# Editing an antibody Fv against a BolA-like protein

The starting design was an antibody Fv that sat against a largely helical face of its target, a BolA-like protein. All structures and binding effects described here were computed, not measured.

Target sequence: MSTAGAPGPVAAAIAQKLSAAFVPVHLEVRNESASHNVPPGSETHFKVVIVSDKFEGAKLLDRHRVVNSALASELSGDVHALSIVAKSPSQWAQSSDVAPSPKCLGGSKK

Starting design: VH: EVQLVQSGAEVKKPGSSVKVSCKASGGSRSLYEYSWVRQAPGQGLEWMGGIFPVFGKTNYAQKFQGRVTITADESTSTAYMELSSLRSEDTAVYYCAREDLALGGFDSWGQGTLVTVSS VL: NFMLTQPHSVSESPGKTVTISCTRSSGSIDPNGVYWYQQRPGSAPTTVIYRGYERPSGVPDRFSGSIDSSSNSASLTISGLKTEDEADYYCQSQDKRGNYYVFGGGTKLTVL

Computed backbone of the complex, before any changes:
Amino acid sequence: MSTAGAPGPVAAAIAQKLSAAFVPVHLEVRNESASHNVPPGSETHFKVVIVSDKFEGAKLLDRHRVVNSALASELSGDVHALSIVAKSPSQWAQSSDVAPSPKCLGGSKK
Amino acid sequence: EVQLVQSGAEVKKPGSSVKVSCKASGGSRSLYEYSWVRQAPGQGLEWMGGIFPVFGKTNYAQKFQGRVTITADESTSTAYMELSSLRSEDTAVYYCAREDLALGGFDSWGQGTLVTVSS
Amino acid sequence: NFMLTQPHSVSESPGKTVTISCTRSSGSIDPNGVYWYQQRPGSAPTTVIYRGYERPSGVPDRFSGSIDSSSNSASLTISGLKTEDEADYYCQSQDKRGNYYVFGGGTKLTVL
């Protein structure tokens, strides 16, 4: 759970640019920097979930490439890591019903 | 600083087809889409359709669905619009326009191609 | 599936201010999807306002855009009118999903 409040300037820029470029039906911009060894309030690690009609029929790597291109200035600046979930609306409807796999906890014999 | 240069004017007979080209030169590394917009004599601008060339995804205005085909060749930075089953009311200047997706809107326009449909 | 309605023509004297309206017939007007173009006779259009309010580099600050959500409209305002502003002006918007574009009918501005 992220701390509530206004998004930082990098998160806001990411959201604005992705909204303009892809007109998404769904967009999440999550600052995940707190899960890494960085100062509090950093904006260096993000996860983006974006759902857009522009992705219909596109391969996964191509969708990630265009999202990275839209955020080139952020990636050349403050953002060190960007995790992308980029789906068409039809893909989103299917996968939004699927829970993430649990983490592997190690061997079964404990 | 993108320049869009279109193919030259054409005179066509009713029932035939026309294919107009639009070659882009210069410009940024931004994501972009091409659109085709026409303007009949003394009339306003009318969006016909567009293409996102990276994926080849097209959208067409309902009025032109079934008569218009928009394609792009990324290796030559060229977009094409083909309009079939031409009628006299298709006489117009046909513009290509390019949208930088980071900015939105059509920030680069070709010079226009006059297509005259007459018997 | 929506229309953008503009006045057919407007006129005003040099130095004065004119406002050109653009009313969307259905769906809420969204400033991020509103653009204004100027077209002089014999020329391709050029952008004067993008995203409802913003000017491209090189467009004088006497051009401004605004949104009125209560009337579901956008407006282009040109202050300090010059004779060089005499042109046709088009608003443009897109559908909710950004797949289709619609132009307004255009407004002929005469500077007398």
């Amino acid at each position: 759970m992220s701390t509530a409040g206004a998004p930082g300037p990098v998160a806001a820029a990411i959201a604005q640019k992705l909204s303009a470029a892809f007109v998404p039906v769904h967009l999440e911009v999550r600052n995940e920097s707190a899960s890494h060894n960085v100062p509090p309030g950093s904006e260096t690690h993000f996860k983006v979930v974006i759902v857009s009609d522009k992705f219909e029929g596109a391969k996964l790597l191509d969708r990630h490439r265009v999202v990275n291109s839209a955020l080139a200035s952020e990636l050349s600046g403050d953002v060190h890591a960007l995790s992308i979930v980029a789906k068409s609306p039809s893909q989103w409807a299917q996968s939004s019903d699927v829970a993430p796999s649990p983490k592997c906890l190690g061997g079964s014999k404990k | 600083e993108v320049q869009l240069v279109q193919s030259g004017a054409e005179v066509k007979k009713p029932g035939s087809s026309v294919k107009v080209s639009c070659k882009a030169s210069g410009g940024s590394r931004s994501l972009y889409e091409y659109s085709w917009v026409r303007q009949a004599p003394g009339q306003g601008l009318e969006w016909m359709g567009g293409i996102f060339p990276v994926f080849g995804k097209t959208n067409y205005a309902q009025k032109f669905q079934g008569r218009v085909t928009i394609t792009a060749d990324e290796s030559t930075s060229t977009a094409y619009m083909e309009l079939s089953s031409l009628r006299s009311e298709d006489t117009a200047v046909y513009y290509c326009a390019r949208e930088d997706l980071a900015l939105g809107g059509f920030d680069s326009w070709g010079q226009g191609t006059l297509v005259t449909v007459s018997s | 599936n929506f229309m953008l309605t503009q006045p057919h023509s407007v006129s005003e004297s040099p130095g004065k201010t004119v406002t050109i309206s653009c009313t969307r017939s259905s769906g809420s007007i969204d400033p991020n999807g509103v653009y204004w173009y100027q077209q002089r006779p014999g020329s391709a259009p050029t952008t004067v306002i993008y995203r409802g309010y913003e000017r491209p580099s090189g467009v004088p600050d006497r051009f401004s855009g605004s949104i009125d959500s209560s009337s579901n409209s956008a407006s282009l305002t040109i202050s300090g009118l010059k004779t060089e502003d005499e042109a046709d002006y088009y608003c443009q918007s897109q559908d909710k999903r950004g797949n289709y574009y619609v132009f307004g009918g255009g407004t002929k501005l005469t500077v007398l």

Residues are numbered sequentially along each chain, not by an antibody scheme. In CDR-H2, heavy-chain Phe55 lay among target residues from Lys54 to Val66, flanked by heavy-chain Val54 and Lys57. Heavy-chain Leu31 in CDR-H1 also reached target Val66, while heavy-chain Leu101 in CDR-H3 touched target Ala21. Salt bridges joined heavy-chain Glu33 to target Lys54 and light-chain Arg97, in CDR-L3, to target Asp53.

Trial 1. Heavy-chain K57S was paired with light-chain N99S. The lysine had rested against target Asp53 and Lys54, and the asparagine, in CDR-L3, had hydrogen-bonded to that aspartate. Together the edits were expected to lower affinity. No reliable pose emerged, but two short serines may have lacked the reach to keep those contacts.

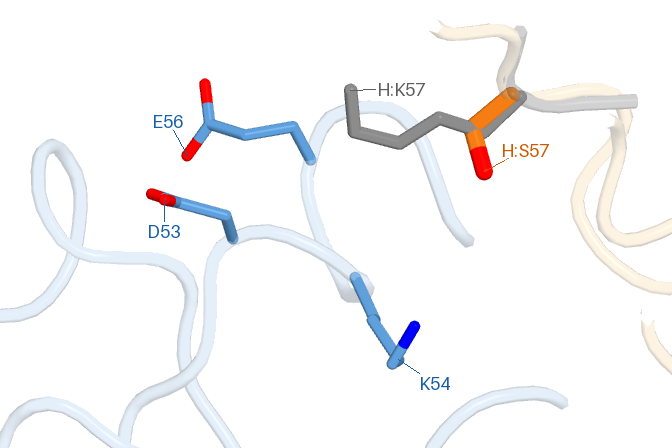
Heavy-chain K57S is overlaid on the earlier pose near target Asp53, Lys54 and Glu56, with the old side chain gray, the new one orange and target residues blue. Only one of the repeated predictions is pictured each time, with dashes for its possible hydrogen bonds; the text follows the consensus of the predictions, so the two can differ.

Trial 2. Heavy-chain K57S, again removing the lysine beside target Asp53 and Lys54, came with light-chain E54K, at a CDR-L2 glutamate with no stable target contact. In silico, affinity declined relative to the working design, still the starting sequence. The variant could not be placed with confidence. Suspicion fell on the edit shared with trial 1, although the charge reversal may have contributed.

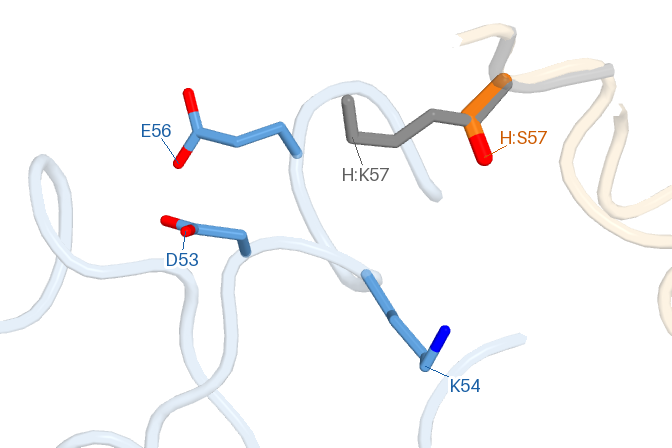
Heavy-chain K57S is overlaid on the earlier pose beside target Asp53, Lys54 and Glu56.

Trial 3. Heavy-chain L31S replaced a leucine touching target Phe22, Val66 and Ser69, and light-chain R97G removed the arginine that lay on target Val25 and paired with Asp53. The predicted outcome for engagement was a loss. The new contacts were uncertain, but giving up either nonpolar packing or a salt bridge could explain it.

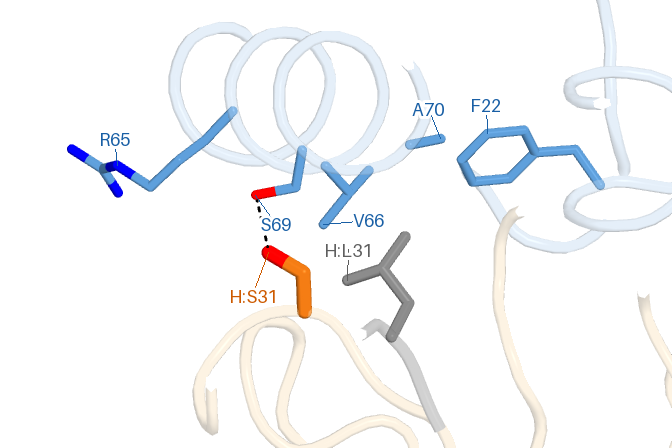
Heavy-chain L31S is shown with target Phe22, Val66 and Ser69.

Trial 4. Heavy-chain K57W put an indole in place of the lysine beside target Asp53 and Lys54, while light-chain Q94I replaced a CDR-L3 glutamine that grazed target Val23. The variant was predicted to bind far less tightly than the working design. It had no dependable pose. A rigid ring may have suited that charged patch less than a flexible lysine, though the two edits were not separated.

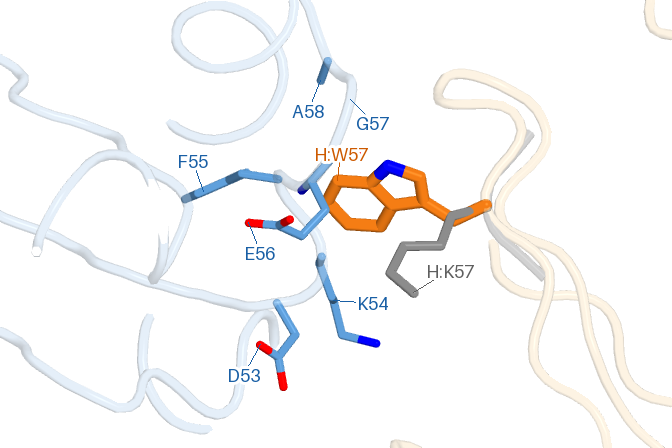
Heavy-chain K57W is overlaid on the earlier pose along target Asp53 through Ala58.

Trial 5. Heavy-chain L101V shortened the side chain on target Ala21, and light-chain R51A trimmed a CDR-L2 arginine that only brushed target Gln16. These edits were expected to reduce affinity. With no trustworthy pose, one could only infer that the smaller residues left space unfilled along the target helix.

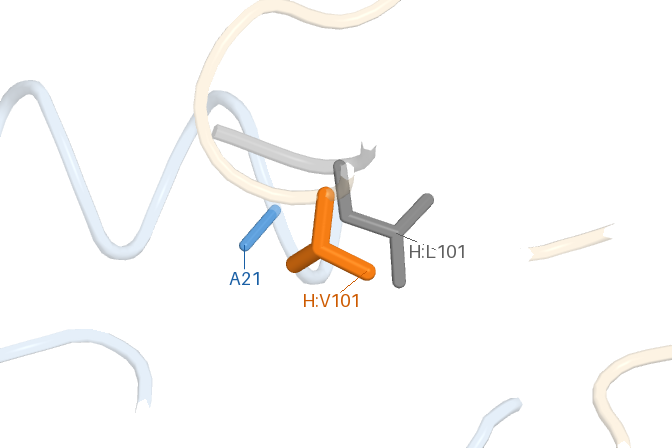
Heavy-chain L101V is overlaid on the earlier pose next to target Ala21.

Trial 6. Heavy-chain F55L was combined with light-chain R97G. The phenylalanine had contacted target Lys54, Phe55, Ala58, Asp62, Arg63 and Val66, and the arginine target Val25 and Asp53. Computed affinity fell steeply relative to the working design, and the pose was unresolved. As in trial 3, the missing arginine salt bridge was a plausible cost, but this pairing could not reveal the leucine's own effect.

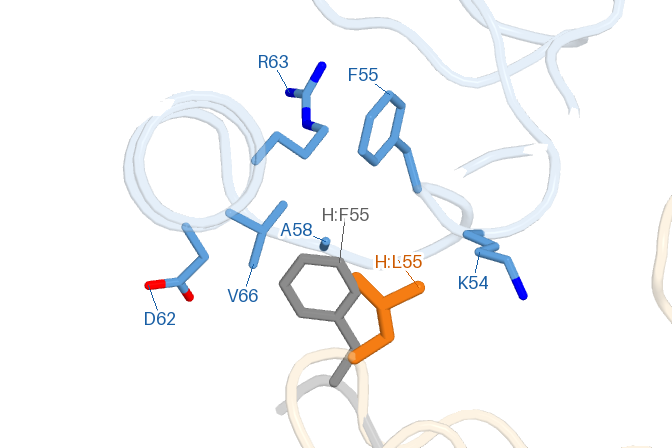
Heavy-chain F55L is overlaid on the earlier pose among target Lys54, Phe55, Ala58, Asp62, Arg63 and Val66.

Trial 7. Heavy-chain V54I enlarged a valine touching target Val66, and heavy-chain F55V removed the neighboring ring that spanned target Lys54 to Val66. The modelled result was a loss of engagement, with no reliable placement. Valine is short and branches close to the backbone, so it may have covered too little of the ring's site. The isoleucine's share was unknown.

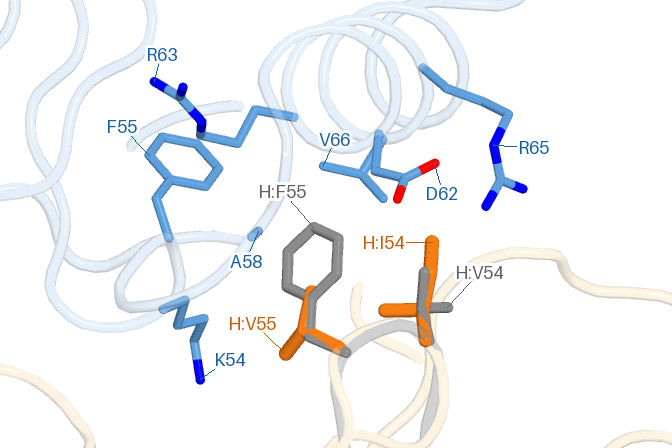
Heavy-chain F55V and V54I are overlaid on the earlier pose near target Lys54, Asp62, Arg65 and Val66.

Trial 8. Heavy-chain F55V removed the same ring, now alongside heavy-chain L31I, which reshaped the residue on target Phe22, Val66 and Ser69. The variant was predicted to bind less tightly than the working design. Its contacts could not be assigned, but a second decline with valine at heavy-chain position 55 supported the idea that it was too short.

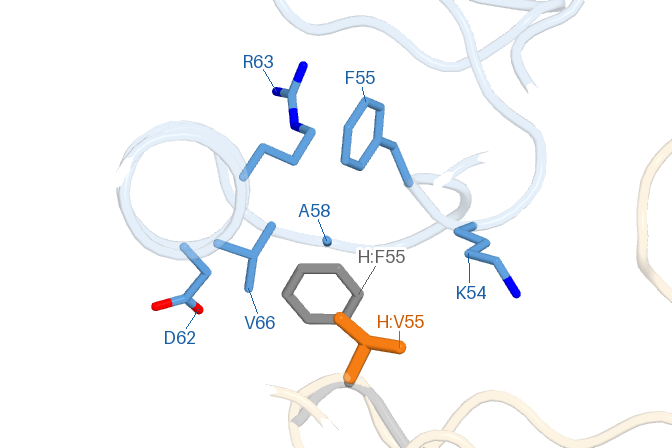
Heavy-chain F55V is overlaid on the earlier pose facing target Lys54, Ala58, Asp62 and Val66.

Trial 9. Heavy-chain R29D reversed a CDR-H1 charge that had no steady partner on the target, and heavy-chain L101F enlarged the leucine on target Ala21. The pair was expected to raise affinity, and both edits entered the working design. The new ring kept target Ala21 and also reached Val66, Ser69 and Ala70, while the aspartate made no lasting contact. Heavy-chain Leu31 traded target Phe22 for Arg65, heavy-chain Val54 gained target Asp62, and light-chain Arg97 added packing against target Asp53. A ring spanning two target helices was the likelier cause, though neither edit was tested alone.

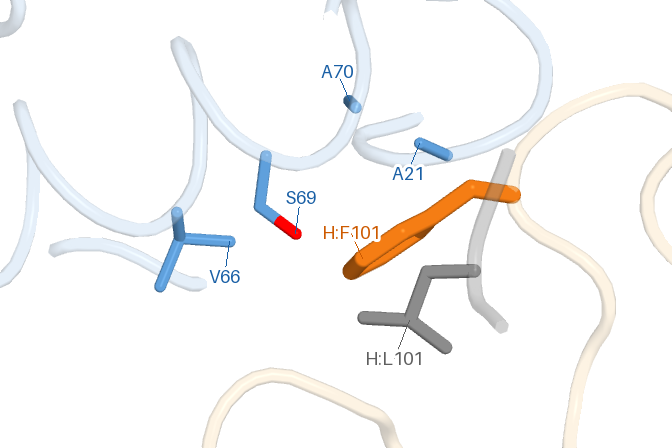
Heavy-chain L101F is shown with target Ala21, Val66, Ser69 and Ala70.

Trial 10. Heavy-chain F55L alone replaced the ring lying against target Lys54, Phe55, Ala58, Asp62, Arg63 and Val66. In silico, affinity improved over the working design, and the edit was kept. Leucine held all those contacts except target Arg63. Heavy-chain Val54 picked up target Val66, while heavy-chain Lys57 lost target Lys54 and light-chain Glu54 lost a hydrogen bond to target Gln16. These contacts did not clearly explain the gain; perhaps leucine fitted more easily than phenylalanine while reaching farther than valine. The loss in trial 6 thus probably reflected light-chain R97G or the earlier background.

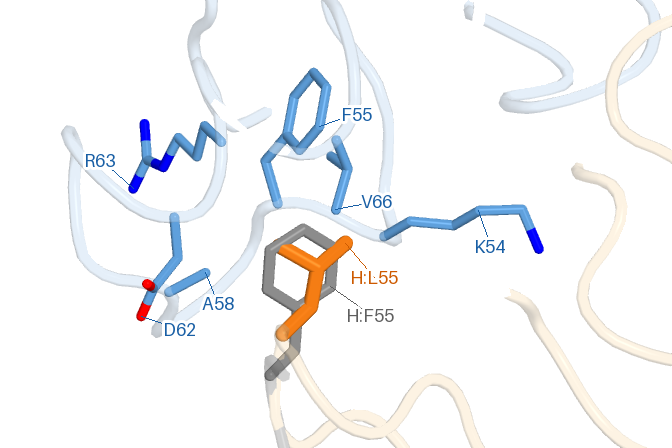
Heavy-chain F55L is shown among target Lys54, Phe55, Ala58, Asp62, Arg63 and Val66.

Trial 11. Heavy-chain F101Y added a hydroxyl to the ring, which by now touched target Ala21 and Ala70, and light-chain R51T replaced an arginine resting on target Gln16. The predicted effect on engagement was a loss. Tyrosine kept both alanine contacts and added target Ser69, and light-chain Asn99 gained packing against target Asp53, but threonine made no stable contact. Shortening the arginine, as in trial 5, seemed the more likely cost.

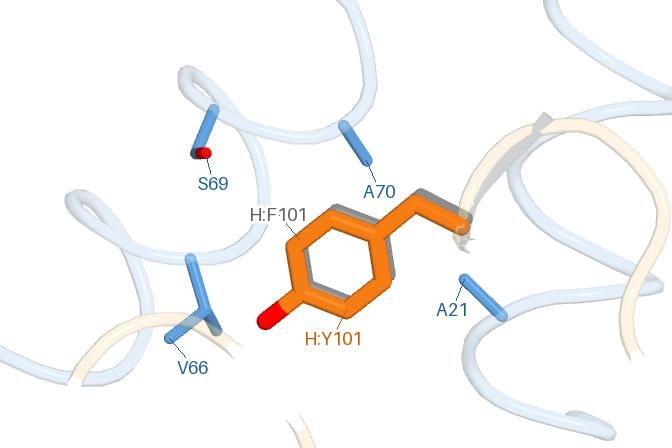
Heavy-chain F101Y is shown with target Ala21, Val66, Ser69 and Ala70.

Trial 12. Heavy-chain E33Y replaced the CDR-H1 glutamate that formed a salt bridge with target Lys54. The variant was predicted to bind more weakly than the working design. Tyrosine found no steady partner, heavy-chain Phe52 lost target Lys54, and heavy-chain Val54 lost target Asp62. The charge pair had probably helped to seat the neighboring CDR-H2 loop, which a bulky neutral ring could not do.

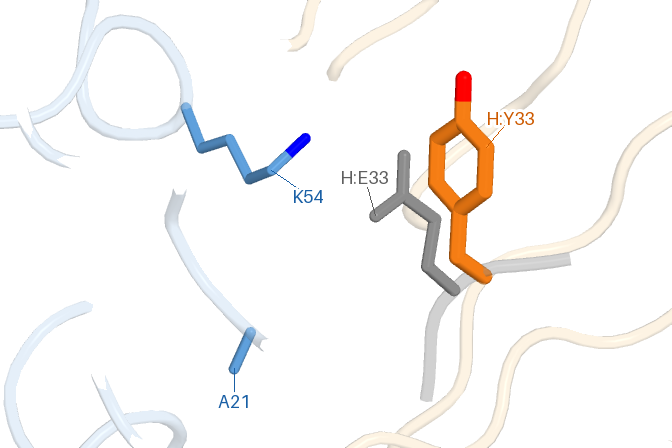
Heavy-chain E33Y is shown with target Ala21 and Lys54.

Trial 13. Heavy-chain F52S removed a CDR-H2 ring touching target Phe22, Lys54 and Val66, while heavy-chain F101Y altered the ring on target Ala21 and Ala70. Together they were expected to raise affinity, and both were carried forward. Serine had no persistent contact, but tyrosine now lay against target Phe22, Val66, Ser69 and Ala70. Heavy-chain Lys57 regained target Lys54 and light-chain Gln94 gained a hydrogen bond to the backbone of target Ala20, although heavy-chain Leu55 lost target Phe55. Removing one ring may have let the other settle onto the vacated surface, so the credit belonged to the pair.

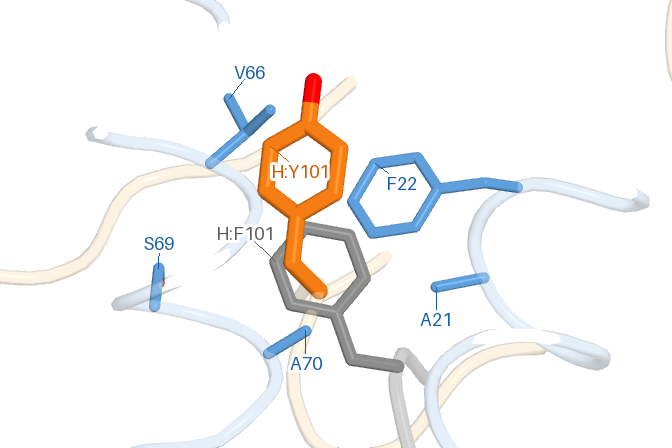
Heavy-chain F101Y is shown with target Ala21, Phe22, Val66, Ser69 and Ala70.

Trial 14. Heavy-chain K57S, by itself, shortened the lysine lying against target Lys54. Computed affinity declined relative to the working design. Serine made no stable contact, which suggested that the long side chain supplied useful packing, in keeping with trials 1 and 2.

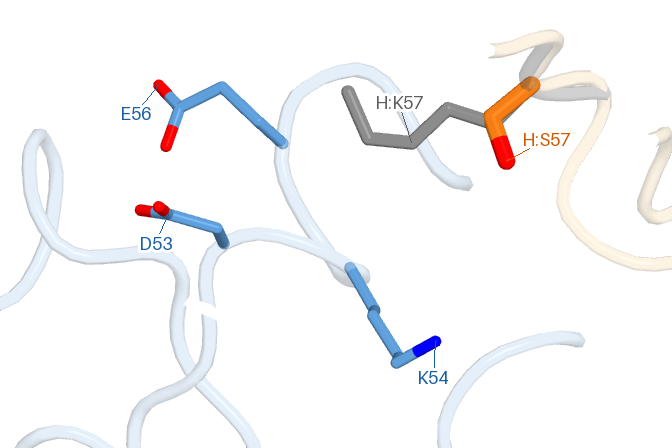
Heavy-chain K57S is shown with target Asp53, Lys54 and Glu56.

The best design overall came from trial 13 and carried heavy-chain R29D, F52S, F55L and L101Y. It was predicted to bind far better than the start, and its interface was modelled with confidence.

Final design: VH: EVQLVQSGAEVKKPGSSVKVSCKASGGSDSLYEYSWVRQAPGQGLEWMGGISPVLGKTNYAQKFQGRVTITADESTSTAYMELSSLRSEDTAVYYCAREDYALGGFDSWGQGTLVTVSS VL: NFMLTQPHSVSESPGKTVTISCTRSSGSIDPNGVYWYQQRPGSAPTTVIYRGYERPSGVPDRFSGSIDSSSNSASLTISGLKTEDEADYYCQSQDKRGNYYVFGGGTKLTVL

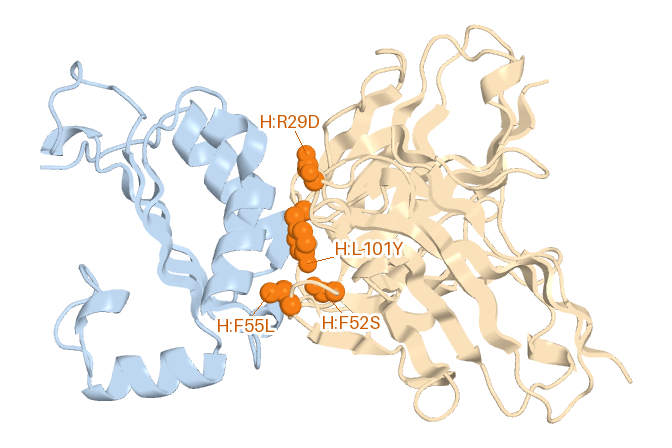
The final complex is shown with the target pale blue, the binder pale orange and side chains that differ from the start as orange spheres.

The predictions favored nonpolar packing around target Val66, supplied by heavy-chain Leu31, Val54, Leu55 and an aromatic residue at position 101. That ring did best as tyrosine together with a small serine at heavy-chain position 52. At heavy-chain position 55, leucine outranked phenylalanine in a direct comparison, while both variants carrying valine fell behind.

Around target Asp53 and Lys54, the predictions favored long or polar partners: heavy-chain Lys57 and, on evidence from paired edits only, light-chain Arg97 and Asn99. Heavy-chain Glu33 was preferred to tyrosine, although its salt bridge was not among the final contacts. Paired edits also supported keeping light-chain Arg51 and Gln94 near target Ala20. The changes to avoid were cutting these polar side chains short or exchanging them for bulky, less polar ones.